Reading an antibody interface with a bacterial ASCH domain-containing protein

The starting design is an antibody Fv that lays its heavy-chain CDR3 along a strand and loop near the N-terminus of its target, a bacterial ASCH domain-containing protein. The light chain meets the same strand and a nearby helix. All structures and binding changes here are computed, and none is confirmed by measurement.

Target sequence: MATFELTTHPLAFAHMEGGVKTVFVMPWSTPLSVMSSGDRIEFDDLGSISIGMVKRYPSLDELLEAEGFVNVVPEADDPDHAARLLRTSPGWNQTAERSNGVLAFRVRWAKRKA

Starting design: VH: QVQLQESGPGLVKPSETLSLTCTVSGGSISSGTSRWGWIRQPPGKGLEWIGSIYASGSTDYNPSLKSRVTISVDTSKNQFSLKMNSMTAADTAVYYCARDGEPDPGNPYYIGFKAFAYWGQGTLVTVSS VL: QSALTQPPSVSGAPGQRVAISCTGSSALIGAGSFVHWYQQLPRTAPKLLIYGSDQRASGVPDRFSGSQSGTSASLVITGLQPEDEADYFCQSYESSISLYVFGTGTKVTVL

Here is the predicted structure of the unmutated complex.
């Protein structure tokens, strides 16, 4: 089991904690590509998530269709809206997406830090 | 664009307390997942993280300095501060304030790394009698 | 124990390729770790250059690249320019003790 240290918005963590955001997504990168089932992500002072399944997709659009866009971006109206919200986020690397695709991390559980 | 500026005394006597303030402009100190940090660099040497404070008020400190460091935030002035007790000559360094994470993470889909993207210009603090 | 080791100096002529290593324990540069790189020009604050081990920060030329393998990370500068003469620091985060760790630093000299 490895623990990965990232940051995210309190709302995204709350949605994972509440079970409505069941998939966490990032553009592919070498360090992220080695994550596997049972690994954890620590999000600053918010809390942690456990990863159940990791899957690579050639594009964000394909990921959103396969995983279901509501499970990734619960607030989105449709898949195109979800993709736009993700791609315009400050941490989204579109070059990595185009070159190497995207990673879906299925959230097994979330635990808020006391 | 977010900018940071350190302010405080450039000279501190041994055993006294250093008090520095970082003023943030071009963005709100209380935004989102912001972590605000202090890092120091002795002349001609490397960088040492002192500690960080989240928008929530939670703090993390370098274990080697934790017993004498306090970081606080004043949202009404858009500032955060460093107090370091019991200063010695070994604490002579350039002190930087910095922002950890992406600027203005109001987008709830934001994903960030624990890296310092924005730095102040630094202020030299000399500990001498 | 919480240390990131870099060579003290590397040098190259204009146009050449230089590489800077950053090595540490698996807690700092292993599965679950990200390595970041900073450029510090003389008498200036550090500037974030590479984040997430292989992502260039905004405005950074593509002659700078980062990579990570095992317990080692690397910053590569191709087409070395005189303005690249600076100190370079790697940085990671040790989650078990909530510690940001900077590397020992490498001075790049352009001959």

Numbering runs sequentially along each chain. Each variant is compared with its parent, the best design so far.

1. Q: Heavy-chain Gly101 has no steady target contact, and light-chain Ala31 grazes target Ala2. What comes of Gly101 to Gln with Ala31 to Val? A: Predicted binding is improved, and this becomes the parent. Gln101 brushes target Thr7, while Val31 reaches target Ala2, Phe4 and Val34. Both may fill space at the interface, but their contributions cannot be separated.

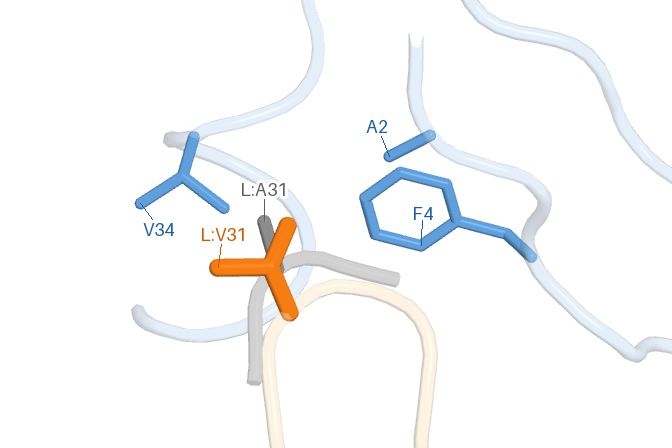
Light-chain Ala31 to Val beside target Ala2, Phe4 and Val34, with the old side chain gray, the new one orange and target residues blue. These views use one predicted model apiece and draw its polar contacts as dashes; a bond that most other predictions lack is treated as absent in the text.

2. Q: Light-chain Phe34 rests against target Phe4, Leu6, Pro31 and Leu32. How does Phe34 to Ser fare? A: It is a predicted loss, so the parent stays. Serine keeps only the Pro31 contact and is probably too small and polar to cover this hydrophobic patch.

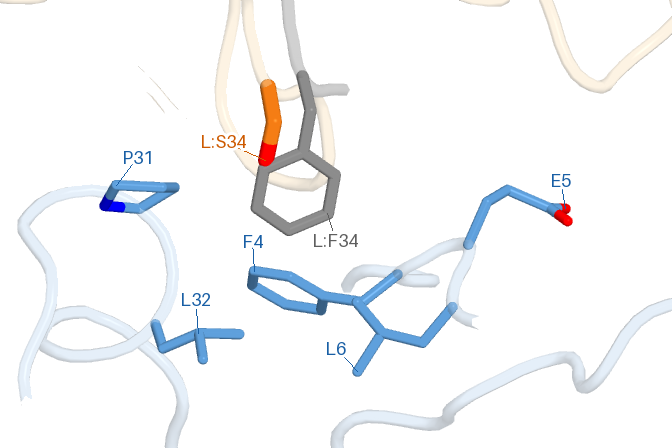
Light-chain Phe34 to Ser, with target Phe4, Leu6, Pro31 and Leu32.

3. Q: Heavy-chain Tyr109 contacts target Ala12, Lys21, Val73 and Pro74 and hydrogen-bonds to His15; light-chain Gly52 skims target Pro31. What about Tyr109 to Thr with Gly52 to His? A: The pair is predicted to be severely damaging and is dropped. No reliable binding arrangement emerges, so lost aromatic packing and crowding by histidine remain only possibilities.

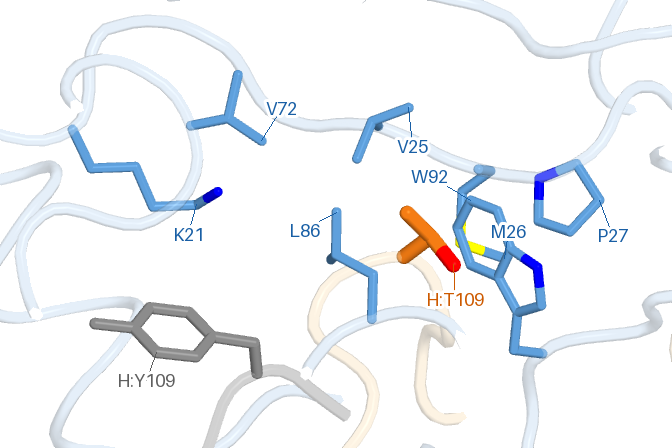
Heavy-chain Tyr109 to Thr, laid onto the parent's pose, with target Lys21, Met26 and Trp92.

4. Q: Heavy-chain Lys114 forms salt bridges with target Glu5 and Asp44, and light-chain Ser53 lightly touches target Pro31. What follows from Lys114 to Arg with Ser53 to Leu? A: Predicted binding is greatly reduced, and neither is kept. The antibody cannot be placed with confidence. Arginine preserves the charge, so shape or bulk at either site may be responsible.

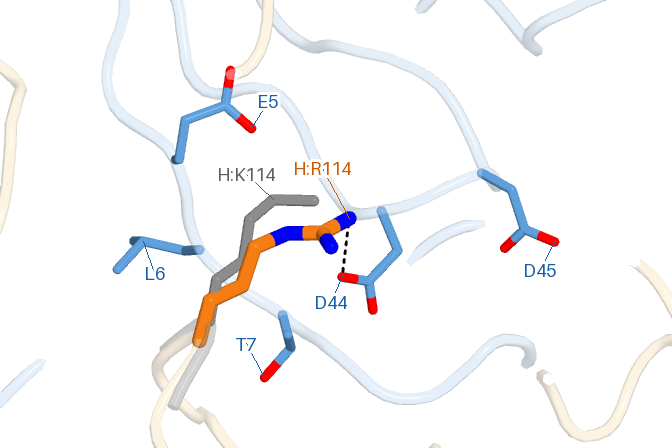
Heavy-chain Lys114 to Arg, with target Glu5, Asp44 and Asp45.

5. Q: Light-chain Tyr51, in the framework, grazes target Pro90 and Gly91. What does Tyr51 to Gln do? A: It is predicted to be advantageous and is carried forward. Glutamine only brushes target Gly91 and Asn93, but light-chain Asp54 gains a hydrogen bond to target Thr30, and light-chain Gln55 gains one to the target Pro27 backbone. Removing the ring may let the adjoining CDR2 settle closer.

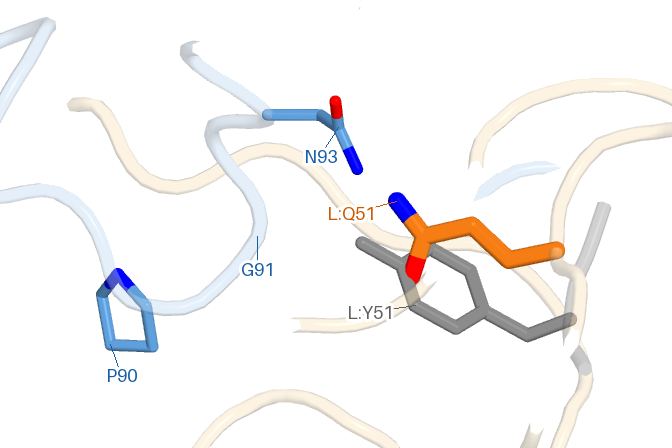
Light-chain Tyr51 to Gln, with target Pro90, Gly91 and Asn93.

6. Q: Heavy-chain Thr33 hydrogen-bonds to the target Thr8 backbone and lies against Thr8, His9, Pro10 and Leu46. How does Thr33 to Tyr compare? A: Predicted binding is essentially unchanged, and threonine stays. Tyrosine contacts target His9 and Pro10 without the hydrogen bond, suggesting that this bond is dispensable.

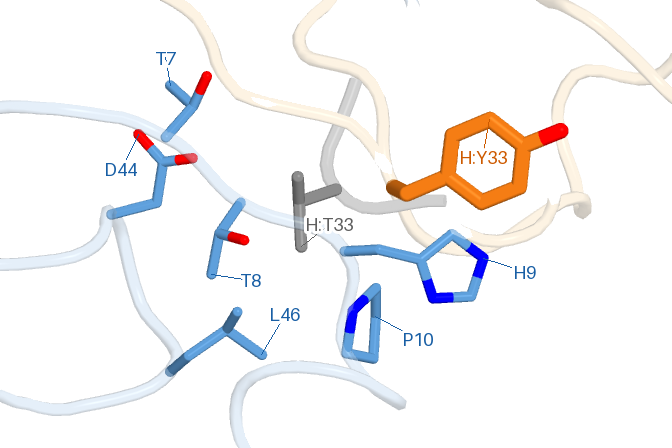
Heavy-chain Thr33 to Tyr, with target Thr8, His9 and Pro10.

7. Q: The backbone of heavy-chain Gly112 hydrogen-bonds to target Thr7. What is the effect of Gly112 to Lys? A: It is predicted to destabilize the complex severely and is discarded. The model finds no dependable pose; such a close backbone approach probably leaves no room for a long side chain.

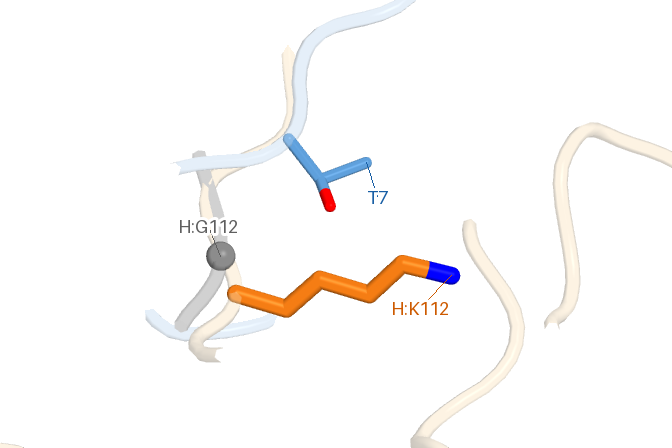
Heavy-chain Gly112 to Lys, with target Thr7.

8. Q: Heavy-chain Glu102 and Pro103 both skim target Pro90. What happens with Glu102 to Gln and Pro103 to Gly? A: A predicted gain makes this the parent. Both positions still only skim Pro90, while light-chain Gln51 gains a hydrogen bond to the target Gly91 backbone and heavy-chain Thr33 loses its bond to target Thr8. Removing a charge or freeing the loop may help, though the contacts do not settle which.

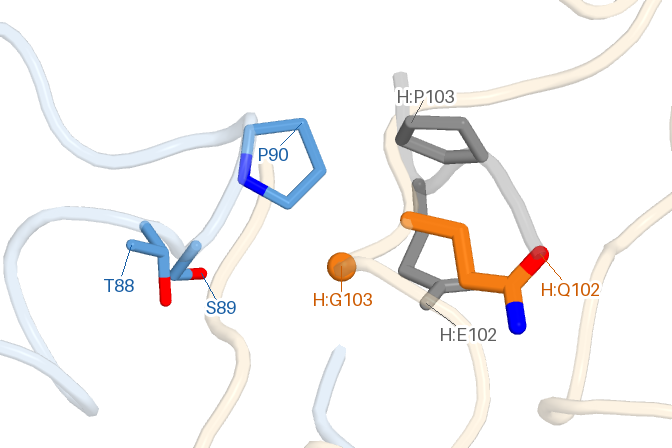
Heavy-chain Glu102 to Gln and Pro103 to Gly, with target Thr88, Ser89 and Pro90.

9. Q: Heavy-chain Gln102 grazes target Pro90; heavy-chain Pro108 sits against target His9 and Leu11 and shares a backbone hydrogen bond with Ala12. What of Gln102 to Gly with Pro108 to Leu? A: The pair is predicted to stabilize the complex, and both are kept. Gly102 stays near Pro90, Leu108 only brushes target His9, Glu75 and Leu85, and its neighbours lose hydrogen bonds. The contacts do not explain this gain.

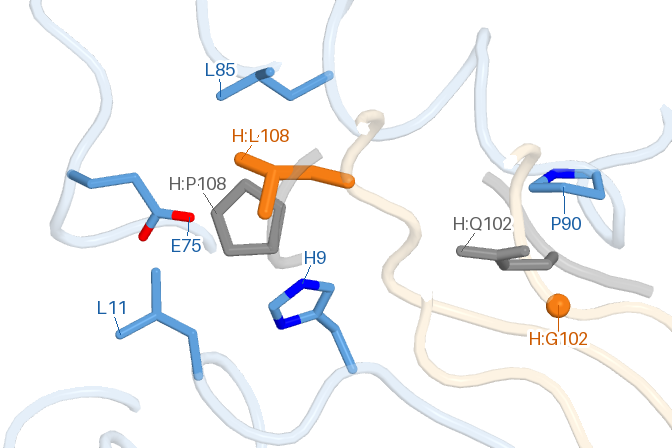
Heavy-chain Pro108 to Leu and Gln102 to Gly, with target His9, Glu75, Leu85 and Pro90.

10. Q: Heavy-chain Gly103 skims target Pro90, and heavy-chain Lys114 pairs with target Glu5 and Asp44. How do Gly103 to Pro and Lys114 to Pro fare? A: Predicted binding is reduced, so the parent stands. Pro114 touches target Glu5 and Leu6 but cannot form salt bridges. Lost charge pairing is a likely cause, although either proline could also constrain the loop.

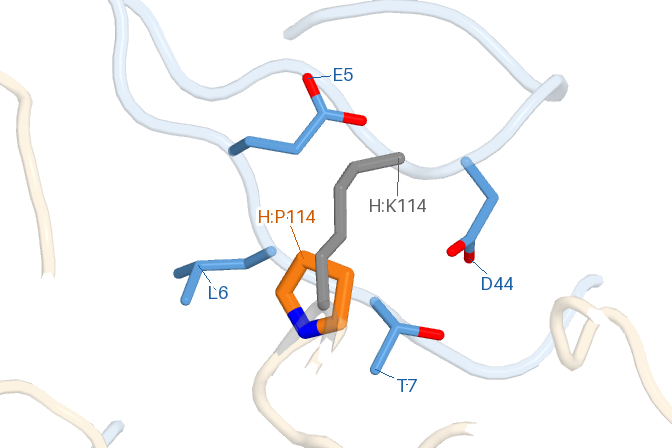
Heavy-chain Lys114 to Pro, with target Glu5, Leu6 and Asp44.

11. Q: Heavy-chain Gln101 now rests on target Gly91. What does Gln101 to Leu bring? A: It brings a predicted loss, and glutamine remains. Leucine makes only glancing contact with target Pro90 and Gly91. A polar amide may suit the backbone of this loop better than a branched hydrocarbon does.

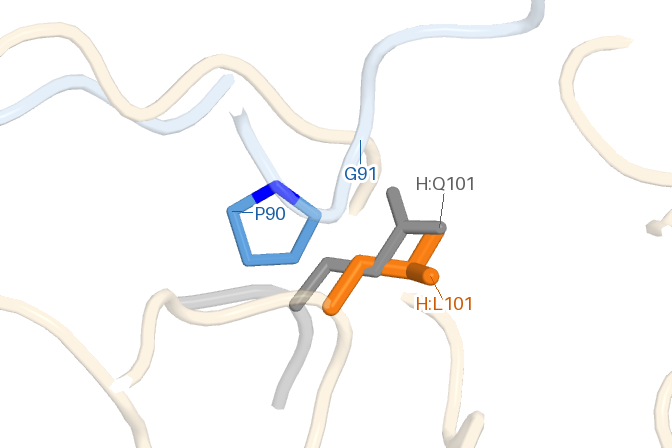
Heavy-chain Gln101 to Leu, with target Pro90 and Gly91.

12. Q: Heavy-chain Gln101 contacts target Gly91, while heavy-chain Leu108 brushes target His9, Glu75 and Leu85. What about Gln101 to Pro with Leu108 to Pro? A: This is predicted to be damaging and is set aside. Pro108 regains packing against target His9 and Leu11, but Pro101 merely grazes target Thr7, and heavy-chain Ile111 loses its backbone hydrogen bond to target Gly91. A looser hold on Gly91 may outweigh the recovered packing.

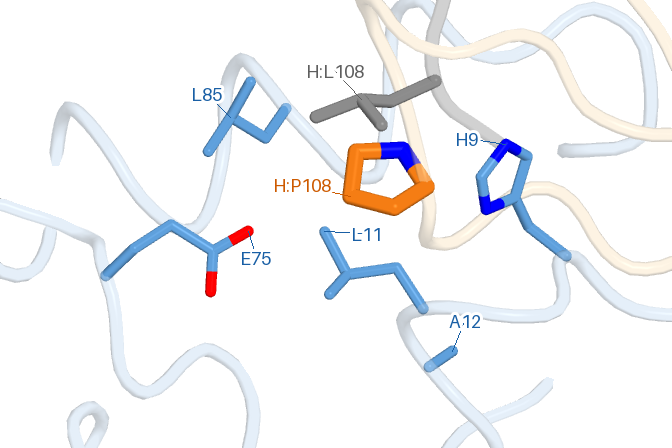
Heavy-chain Leu108 to Pro, with target His9, Leu11, Glu75 and Leu85.

13. Q: Heavy-chain Leu108 makes those same glancing contacts, and light-chain Phe34 covers target Phe4, Leu6, Pro31 and Leu32. What results from Leu108 to Gly with Phe34 to Asp? A: A large predicted loss leaves the parent in place. Gly108 skims target His9 and Leu85, and Asp34 hardly reaches the hydrophobic patch. A charge there is probably costly, in keeping with variant 2, though the glycine may contribute.

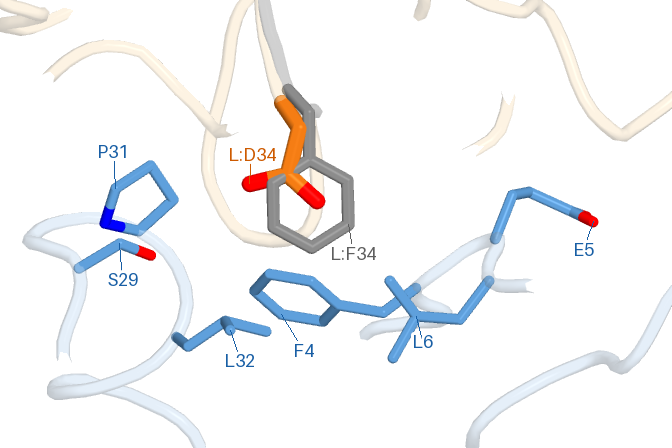
Light-chain Phe34 to Asp, with target Phe4, Leu6, Pro31 and Leu32.

14. Q: Heavy-chain Thr33 now leans only on target Pro10. How does Thr33 to Ser compare? A: It is predicted to be tolerated, with no clear gain, so the parent is retained. Serine keeps that contact and hydrogen-bonds to the target Thr8 backbone. As in variant 6, this bond seems to matter little.

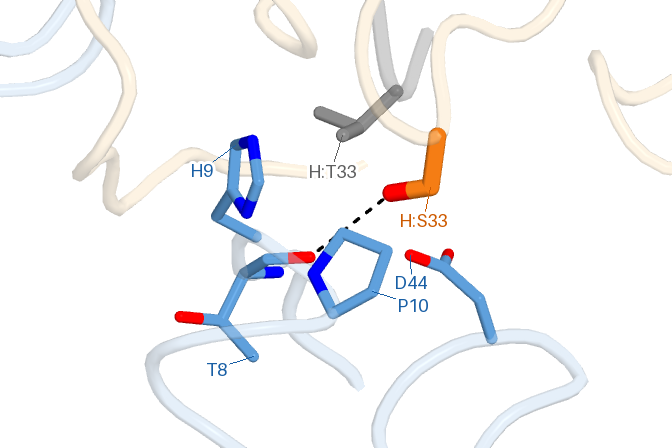
Heavy-chain Thr33 to Ser, with target Thr8, His9 and Pro10.

15. Q: Heavy-chain Gly102 grazes target Pro90, and light-chain Gln51 hydrogen-bonds to the target Gly91 backbone. What follows from Gly102 to Glu with Gln51 to Tyr? A: Predicted binding is sharply reduced, and neither is adopted. Glu102 still grazes Pro90, but Tyr51 lacks the hydrogen bond, and light-chain Gln55 loses its bonds to target Pro27 and Trp28. The ring may displace CDR2, as variant 5 suggests, and the glutamate may add to the cost.

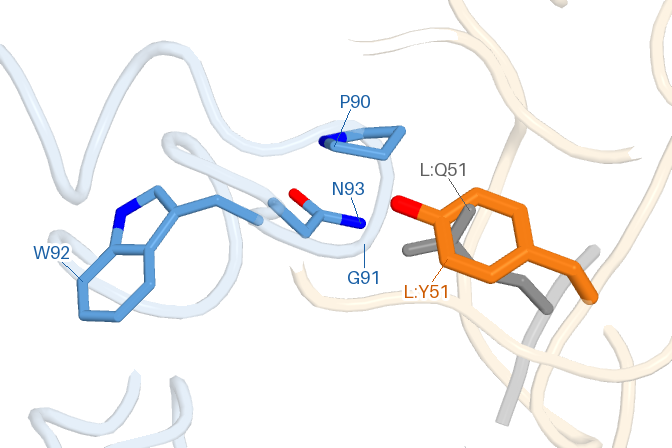
Light-chain Gln51 to Tyr, with target Pro90, Gly91, Trp92 and Asn93.

16. Q: Light-chain Gln55 hydrogen-bonds to the backbone of target Pro27 and Trp28 and touches Ser29, Asn93 and Ala96; the light-chain Arg56 backbone bonds to target Asn93. What do Gln55 to Leu and Arg56 to Lys do? A: They are predicted to be highly damaging and are dropped. Lys56 keeps its backbone bond. Leu55 still meets Ser29 and Asn93 but cannot replace the amide's hydrogen bonds, and light-chain Gln51 loses its bond to target Gly91. Position 55 is thus the likelier cause.

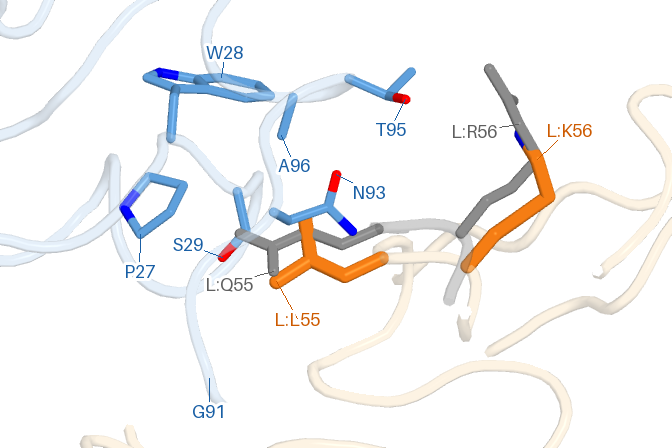
Light-chain Gln55 to Leu and Arg56 to Lys, with target Pro27, Trp28, Ser29 and Asn93.

The best design is variant 9, with predicted binding greatly improved over the start. It carries heavy-chain Gln101, Gly102, Gly103 and Leu108, together with light-chain Val31 and Gln51.

Final design: VH: QVQLQESGPGLVKPSETLSLTCTVSGGSISSGTSRWGWIRQPPGKGLEWIGSIYASGSTDYNPSLKSRVTISVDTSKNQFSLKMNSMTAADTAVYYCARDQGGDPGNLYYIGFKAFAYWGQGTLVTVSS VL: QSALTQPPSVSGAPGQRVAISCTGSSALIGVGSFVHWYQQLPRTAPKLLIQGSDQRASGVPDRFSGSQSGTSASLVITGLQPEDEADYFCQSYESSISLYVFGTGTKVTVL

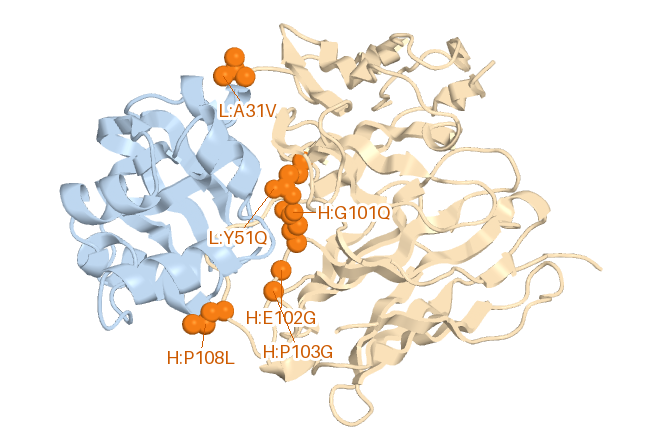
The final complex, with the target pale blue, the binder pale orange and side chains that differ from the start as orange spheres.

Against this target, the predictions favor a close backbone fit flanked by matching side chains. That means glycine at heavy-chain 112 against target Thr7, and a large hydrophobic ring at light-chain 34 over target Phe4, Leu6, Pro31 and Leu32. Lysine at heavy-chain 114 also appears preferred between target Glu5 and Asp44, although it is only varied alongside other substitutions.

Where the target offers loop backbone, the predictions favor glutamine: at light-chain 51, at heavy-chain 101 and probably at light-chain 55. Glycines at heavy-chain 102 and 103, heavy-chain Leu108 and light-chain Val31 are supported only in combination, as is keeping heavy-chain Tyr109. Heavy-chain 33 accepts serine, threonine or tyrosine. The changes to avoid are bulk at the backbone pairing, small polar or charged residues on the hydrophobic patch, and hydrophobic replacements for those glutamines.